The binder covered a largely hydrophobic, helical surface of the flagellar basal body rod protein FlgB from a Planctomycetota bacterium. It was a 116-residue nanobody, numbered here sequentially along its chain rather than by an antibody scheme. All structures and outcomes were computed, not measured in an assay.

Target sequence: MNISLTAADNITEVLSKILEFTERRRALITQNIMNVNTPGYEPKDMDVTEFADLMAQAISEHIYSQRLLLCDGKHVHFGREGSFETTSLIDERAAELLATDSREYLRYQTAKLSENLLNSHVAAGLLDRREMRDAPPRYF

Starting nanobody: QVQLQESGGGLVQAGGSLRLSCAASGNISRFMGMGWYRQAPGKEREFVAGIVILTTEYADSVKGRFTISRDNAKNTVYLQMNSLKPEDTAVYYCAARGWGKLGAYWGQGTQVTVSS

Predicted structure:
Amino acid sequence: MNISLTAADNITEVLSKILEFTERRRALITQNIMNVNTPGYEPKDMDVTEFADLMAQAISEHIYSQRLLLCDGKHVHFGREGSFETTSLIDERAAELLATDSREYLRYQTAKLSENLLNSHVAAGLLDRREMRDAPPRYF
Amino acid sequence: QVQLQESGGGLVQAGGSLRLSCAASGNISRFMGMGWYRQAPGKEREFVAGIVILTTEYADSVKGRFTISRDNAKNTVYLQMNSLKPEDTAVYYCAARGWGKLGAYWGQGTQVTVSS
């Protein structure tokens, strides 16, 4: 059970997990792009829907009880003492695109990379504001 | 598909108050952030207030006068606007940013008019 000591620590923990998730995902998507011409390559991604659901649960519990509850899923494990483990999955849609239309494959991967980078920048900006009170980040 | 519906706009005297509501068609805990933008005639849409990952943010022009809040059970975000000024006259838009989505979902807007 991953219970944080304070509400401020809870928010920092959530933001840190988002940063860690987005960094791992960036590496996978980058690998997918770099291997567009690699025979037999199977593109991978992370379970974004599961991660989002687990984060939404954690945020809801924090609002309700001021406690942070990070539950494990099939492909996302928070572990004890703040450990964080993820399992990559074959991206079946990407695999179909890679086999049939490499231009659309690259558009698909690039869109995911842009999405992921924005999520990372939002989380990083919020962490910076909590520590340094810098200029407001762009949210939308 | 997420739909956002604003309500609560209207005509009010300077110094008065209004409360805007934004009802979402889905579970708002799915969003990384929700908030309000406004657009006055002839001006660009500007940020007003938002809740992003448990953090509230306000434009400098509304700090201390406006308060954003949410009710997850009702899938609704509120903007309490106090000490209204003619400069606050604008169409107010609700916006939401989902996990993993580029851009934002937008409501149709609600008119706020502050008379002197």

In the starting model, the binder's CDR2 loop lay against a nonpolar stretch running from target I11, L15 and I18 to I59 and I63. CDR1 reached target N119 and V122, while CDR3 spanned the surface from target A52 and M55 to E115 and N119. Framework residues touched the target's terminal Y139 and F140. The starting nanobody served as the first lead.

The design with L54->V and T55->I was predicted to rank below the current lead. In the lead, binder L54 of CDR2 packed against target I11, I59, H62 and I63, and binder T55 against target L126. The variant could not be placed reliably. A shorter valine may have reached less of that cluster, although the two edits were not separated.

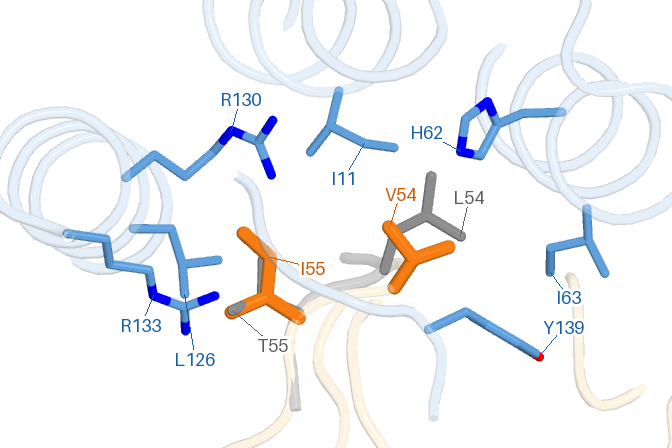
L54->V and T55->I near target I11, H62, I63 and L126, with old side chains in gray, new ones in orange and target residues in blue. The close-ups each come from a single predicted structure, whose polar contacts are dashed; a bond that most other predictions lack is treated as absent in the text.

Combining L54->A, T55->Q and W99->V appeared to hurt predicted binding. Besides altering the same CDR2 pair, this design removed the CDR3 tryptophan that lay on target I18, A52 and M55. No dependable complex emerged, and the combined loss of nonpolar surface was one possible cause.

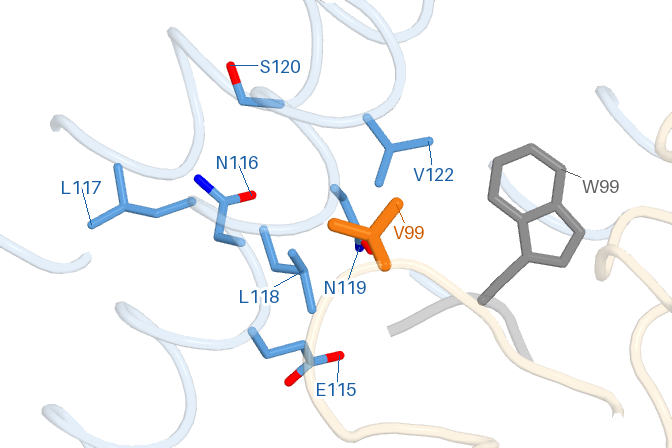
W99->V laid onto the lead's pose, with target E115, L118, N119 and V122.

The variant carrying G33->S and R97->E was predicted to be detrimental. Binder G33 in CDR1 had only grazed target F140, whereas binder R97 in CDR3 packed on target L118 and F140 and hydrogen-bonded to N119. The new pose was uncertain. Glutamate is shorter and reverses the charge, which may have been unfavorable near target E115.

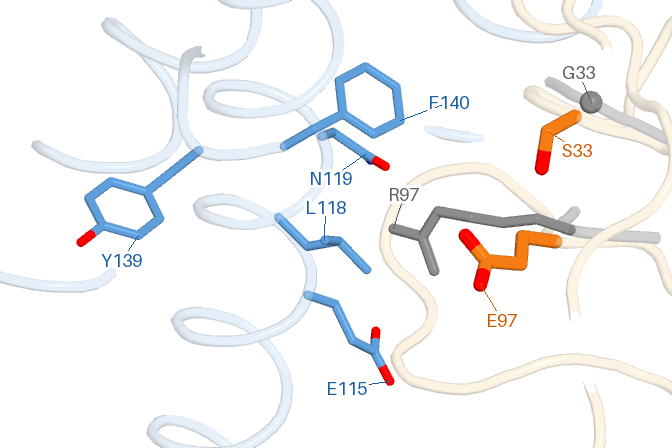
R97->E and G33->S with target E115, L118, N119 and F140.

Modelling placed G33->A with I53->L below the current lead. Binder I53 of CDR2 had sat among target L15, I18 and L126. Leucine keeps the size and hydrophobicity but branches differently, so shape may have mattered, as may the loss of glycine's flexibility. With no reliable pose, neither idea could be checked.

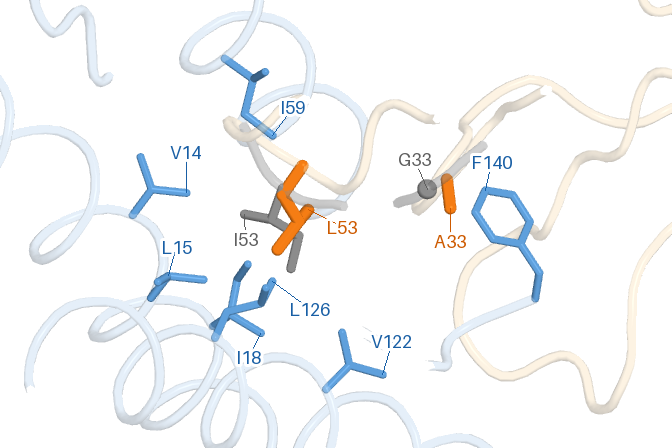
I53->L and G33->A with target L15, I18, L126 and F140.

S29->Y together with I53->S seemed to weaken predicted binding. Binder S29 in CDR1 had made only marginal contact with target A56 and S60. The variant's position was unresolved, but a small hydroxyl side chain at binder position 53 would be expected to cover the target's aliphatic patch poorly.

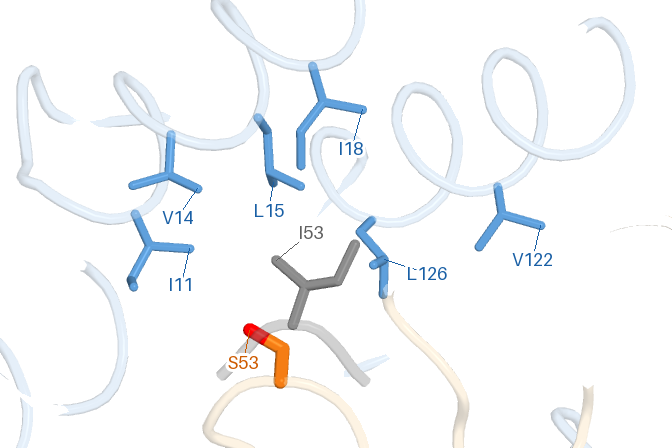
I53->S with target L15, I18, V122 and L126.

For L54->Y with K101->S, the computed effect was unfavorable. Binder K101 in CDR3 had just brushed target E115, while binder L54 was well surrounded. Tyrosine may have been too bulky for the space between target I11 and I63, though the model offered no trustworthy arrangement to confirm this.

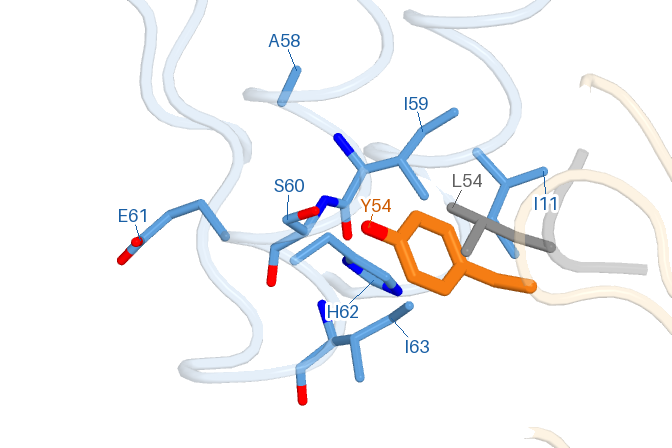
L54->Y laid onto the lead's pose, with target I11, I59, H62 and I63.

The design with G35->E, I53->L and L54->I fell below the current lead in the prediction. It swapped the two aliphatic CDR2 side chains and put a charge at binder position 35, where glycine had lightly touched target F140. Either change could have disturbed the fit, and no well-defined complex was obtained.

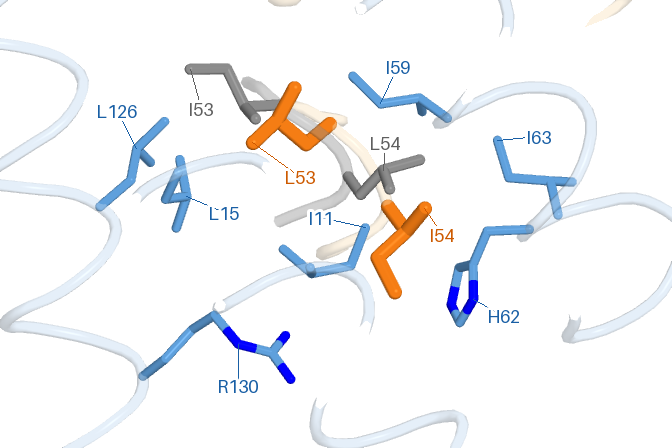
I53->L and L54->I with target I11, L15, I63 and L126.

S29->T with I53->T was expected to impair binding. Threonine retains the branching of binder I53 but is smaller and more polar, a plausible mismatch for target L15, I18 and L126. The edit at binder position 29 added a methyl group at the interface's edge. The pose was too uncertain to assign new contacts.

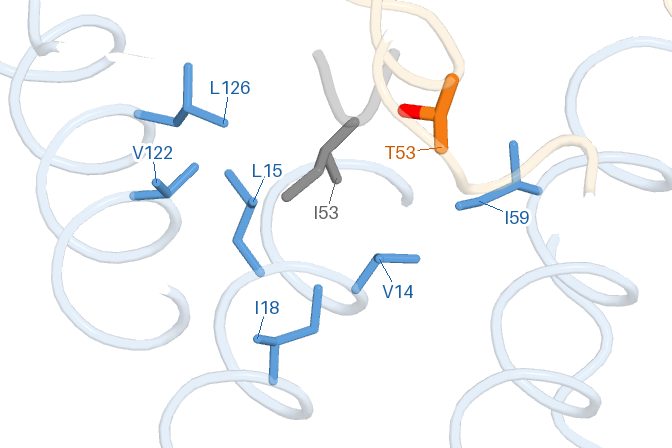
I53->T laid onto the lead's pose, with target L15, I18 and L126.

The variant with E57->I and G100->F was predicted to be strongly beneficial. Binder G100 in CDR3 had only skimmed target E115 and N119. The new phenylalanine packed against target F21, T22, V48, F51 and N119, and its backbone hydrogen-bonded to N119. Binder position 57 in CDR2 stayed peripheral, its light contacts with target L126, R129 and Y139 shrinking to L126 alone.

Elsewhere, binder W99 gained target I59, while binder M32 lost target N119 and binder F47 lost target Y139. Filling a hydrophobic pocket with an aromatic ring was the likeliest source of the gain, although it was not tested alone. Both edits were carried forward.

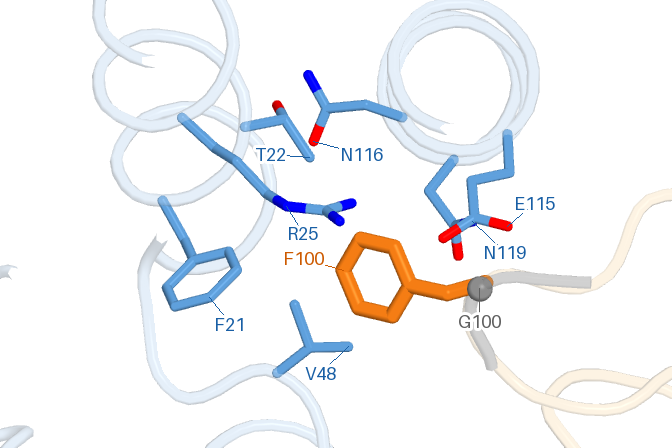
G100->F with target F21, T22, V48 and N119.

Modelling put the CDR1 edits M32->L and M34->I above the current lead. Binder L32 packed on target V122 as the methionine had, and binder I34 picked up a faint contact with target F140. Framework R70 of the binder also packed on target I63. These small differences did not clearly explain the improvement. Both edits were kept.

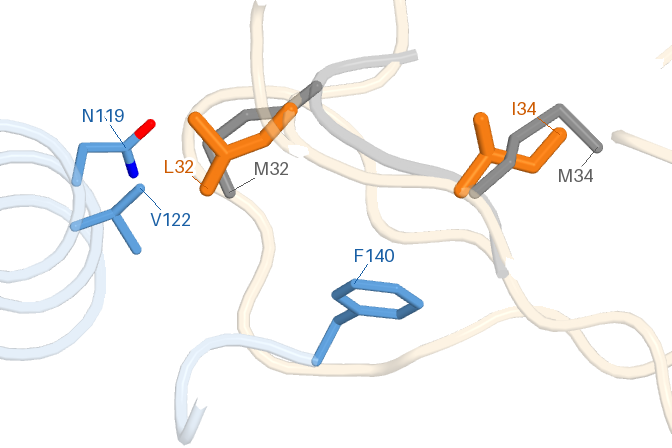
M32->L and M34->I with target N119, V122 and F140.

L32->D, I34->Y and F100->Y together appeared to hurt predicted binding severely. The aspartate lost contact with nonpolar target V122, and binder Y34 remained marginal. Binder Y100 merely grazed target V48 and N119 and lacked the backbone hydrogen bond, suggesting that the pocket did not accommodate the added hydroxyl. New contacts formed elsewhere, including binder W99 with target F51, but the hydrogen bond from binder S29 to target S60 was among those lost.

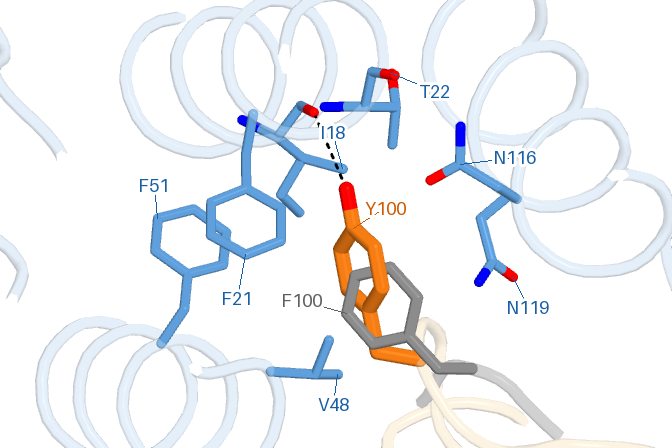
F100->Y with target F21, T22, V48, F51 and N119.

For I34->V with F100->L, the computed effect was strongly detrimental. Binder V34 touched target F140 as lightly as before. Binder L100 kept target F51, N119 and the backbone hydrogen bond but no longer packed on F21, T22 or V48, so it probably underfilled the pocket. Binder L32 also lost target V122, and hydrogen bonds elsewhere were both gained and lost.

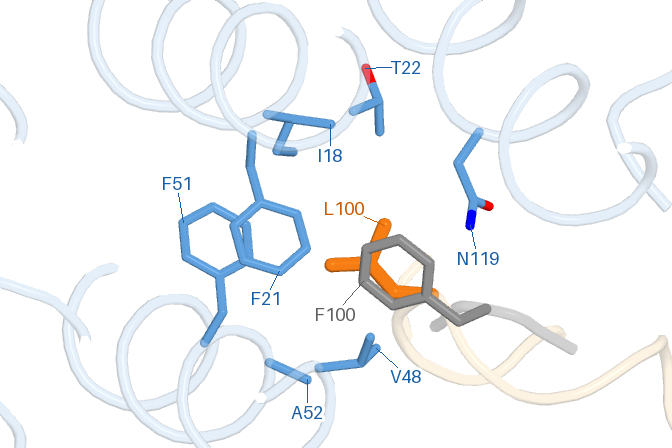
F100->L with target F21, T22, V48, F51 and N119.

The CDR3 edits W99->L, K101->S and A104->I were predicted to lift the design above the current lead. Binder L99 retained only target A52, giving up I18, M55 and I59. Binder S101 stayed at the margin, and binder I104 made no lasting contact. However, binder R30 now packed on target A52 and D53, and binder L102 reached target A111. Removing the bulky tryptophan may have let neighboring residues settle closer, but no edit was isolated. All three were carried forward.

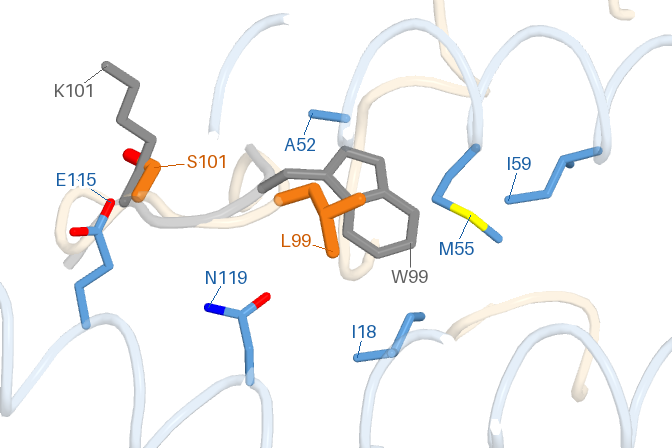
W99->L and K101->S with target I18, A52, M55 and E115.

S29->Y, I53->L and F100->I seemed to weaken predicted binding greatly. Binder Y29 spread onto target S60 and I63 but gave up the hydrogen bond to S60. Binder L53 held target L15 while losing I18 and L126. Binder I100 kept only target V48 and F51, without the backbone bond to N119, and binder T55 and R70 lost their packing as well. Poorer fit at both hydrophobic sites probably outweighed the tyrosine's wider reach.

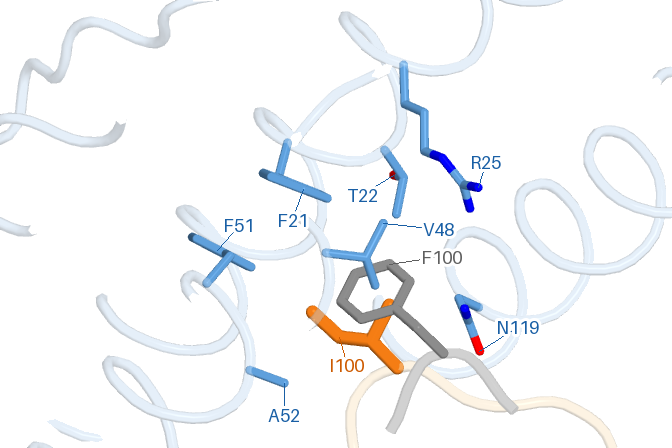
F100->I with target F21, T22, V48, F51 and N119.

The variant with I53->R and F100->Y was predicted to be highly unfavorable. It put a charged side chain where the binder had met target L15, I18 and L126, and a hydroxyl on the ring that had packed against target F21 and F51. No reliable pose resulted, consistent with both sites preferring nonpolar groups.

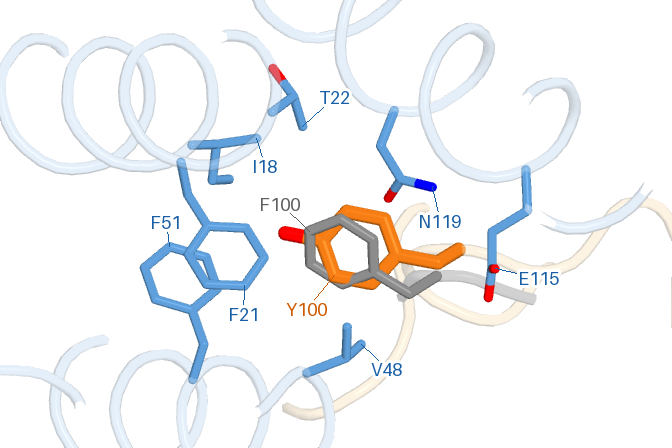
F100->Y laid onto the lead's pose, with target F21, V48, F51 and N119.

Modelling ranked N27->W, V52->S and I53->V far below the current lead. Binder N27 in CDR1 had been at the fringe near target A56 and S60. Binder V52 and I53 had both packed on target L126, and shrinking them may have left that patch poorly covered. The variant's placement was too uncertain to tell.

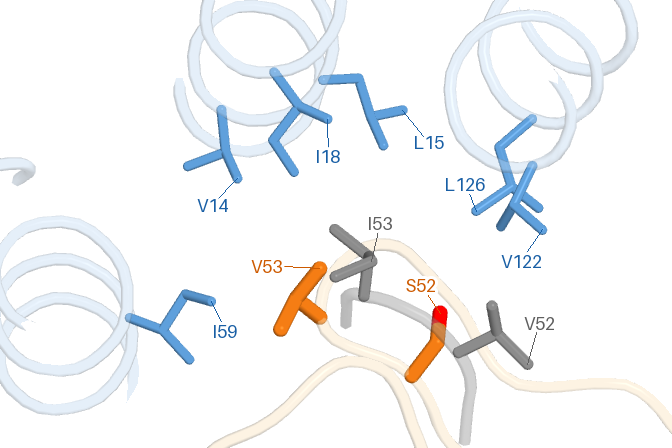
I53->V and V52->S laid onto the lead's pose, with target L15, I18, V122 and L126.

The best design overall carried M32->L, M34->I, E57->I, W99->L, G100->F, K101->S and A104->I. It was predicted to be far better than the start, with a confidently modelled interface.

Final nanobody: QVQLQESGGGLVQAGGSLRLSCAASGNISRFLGIGWYRQAPGKEREFVAGIVILTTIYADSVKGRFTISRDNAKNTVYLQMNSLKPEDTAVYYCAARGLFSLGIYWGQGTQVTVSS

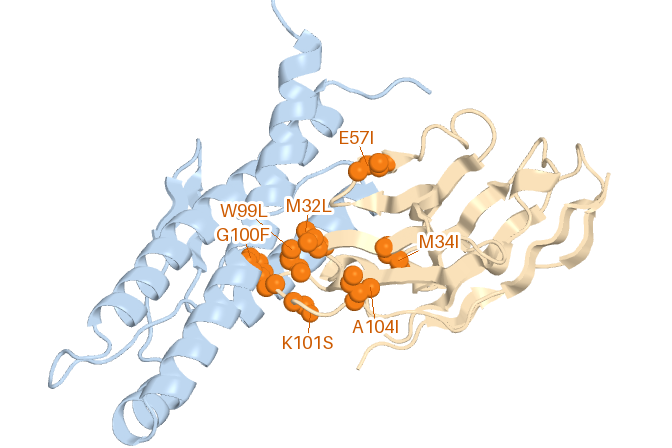
The final complex, with the target in pale blue, the binder in pale orange and side chains that differ from the start as orange spheres.

Taken together, the predictions favored two hydrophobic anchors. One was phenylalanine at binder position 100, packed against target F21, T22, V48 and F51 with a backbone hydrogen bond to N119. The other was the original CDR2 pair, with binder I53 on target L15, I18 and L126 and binder L54 on target I11, I59, H62 and I63, supported by binder V52 and T55.

Around these anchors, the favored design placed binder leucines at position 32 on target L118 and V122, at 99 on target A52, and at 102 on target A111, S114 and E115. Binder R97 also packed on target L118. Polar contacts lined the rim, where binder S29 and N72 hydrogen-bonded to target S60 and binder R30 formed a salt bridge with target D53.

The predictions argued against tyrosine or aliphatic replacements for binder F100, acidic residues at binder positions 32 and 97, and every replacement tried for binder I53 or L54, even isomers. Because edits always came in groups, these preferences remained inferences, but they pointed to closely fitting nonpolar side chains at the anchors, with polar groups kept to the edge.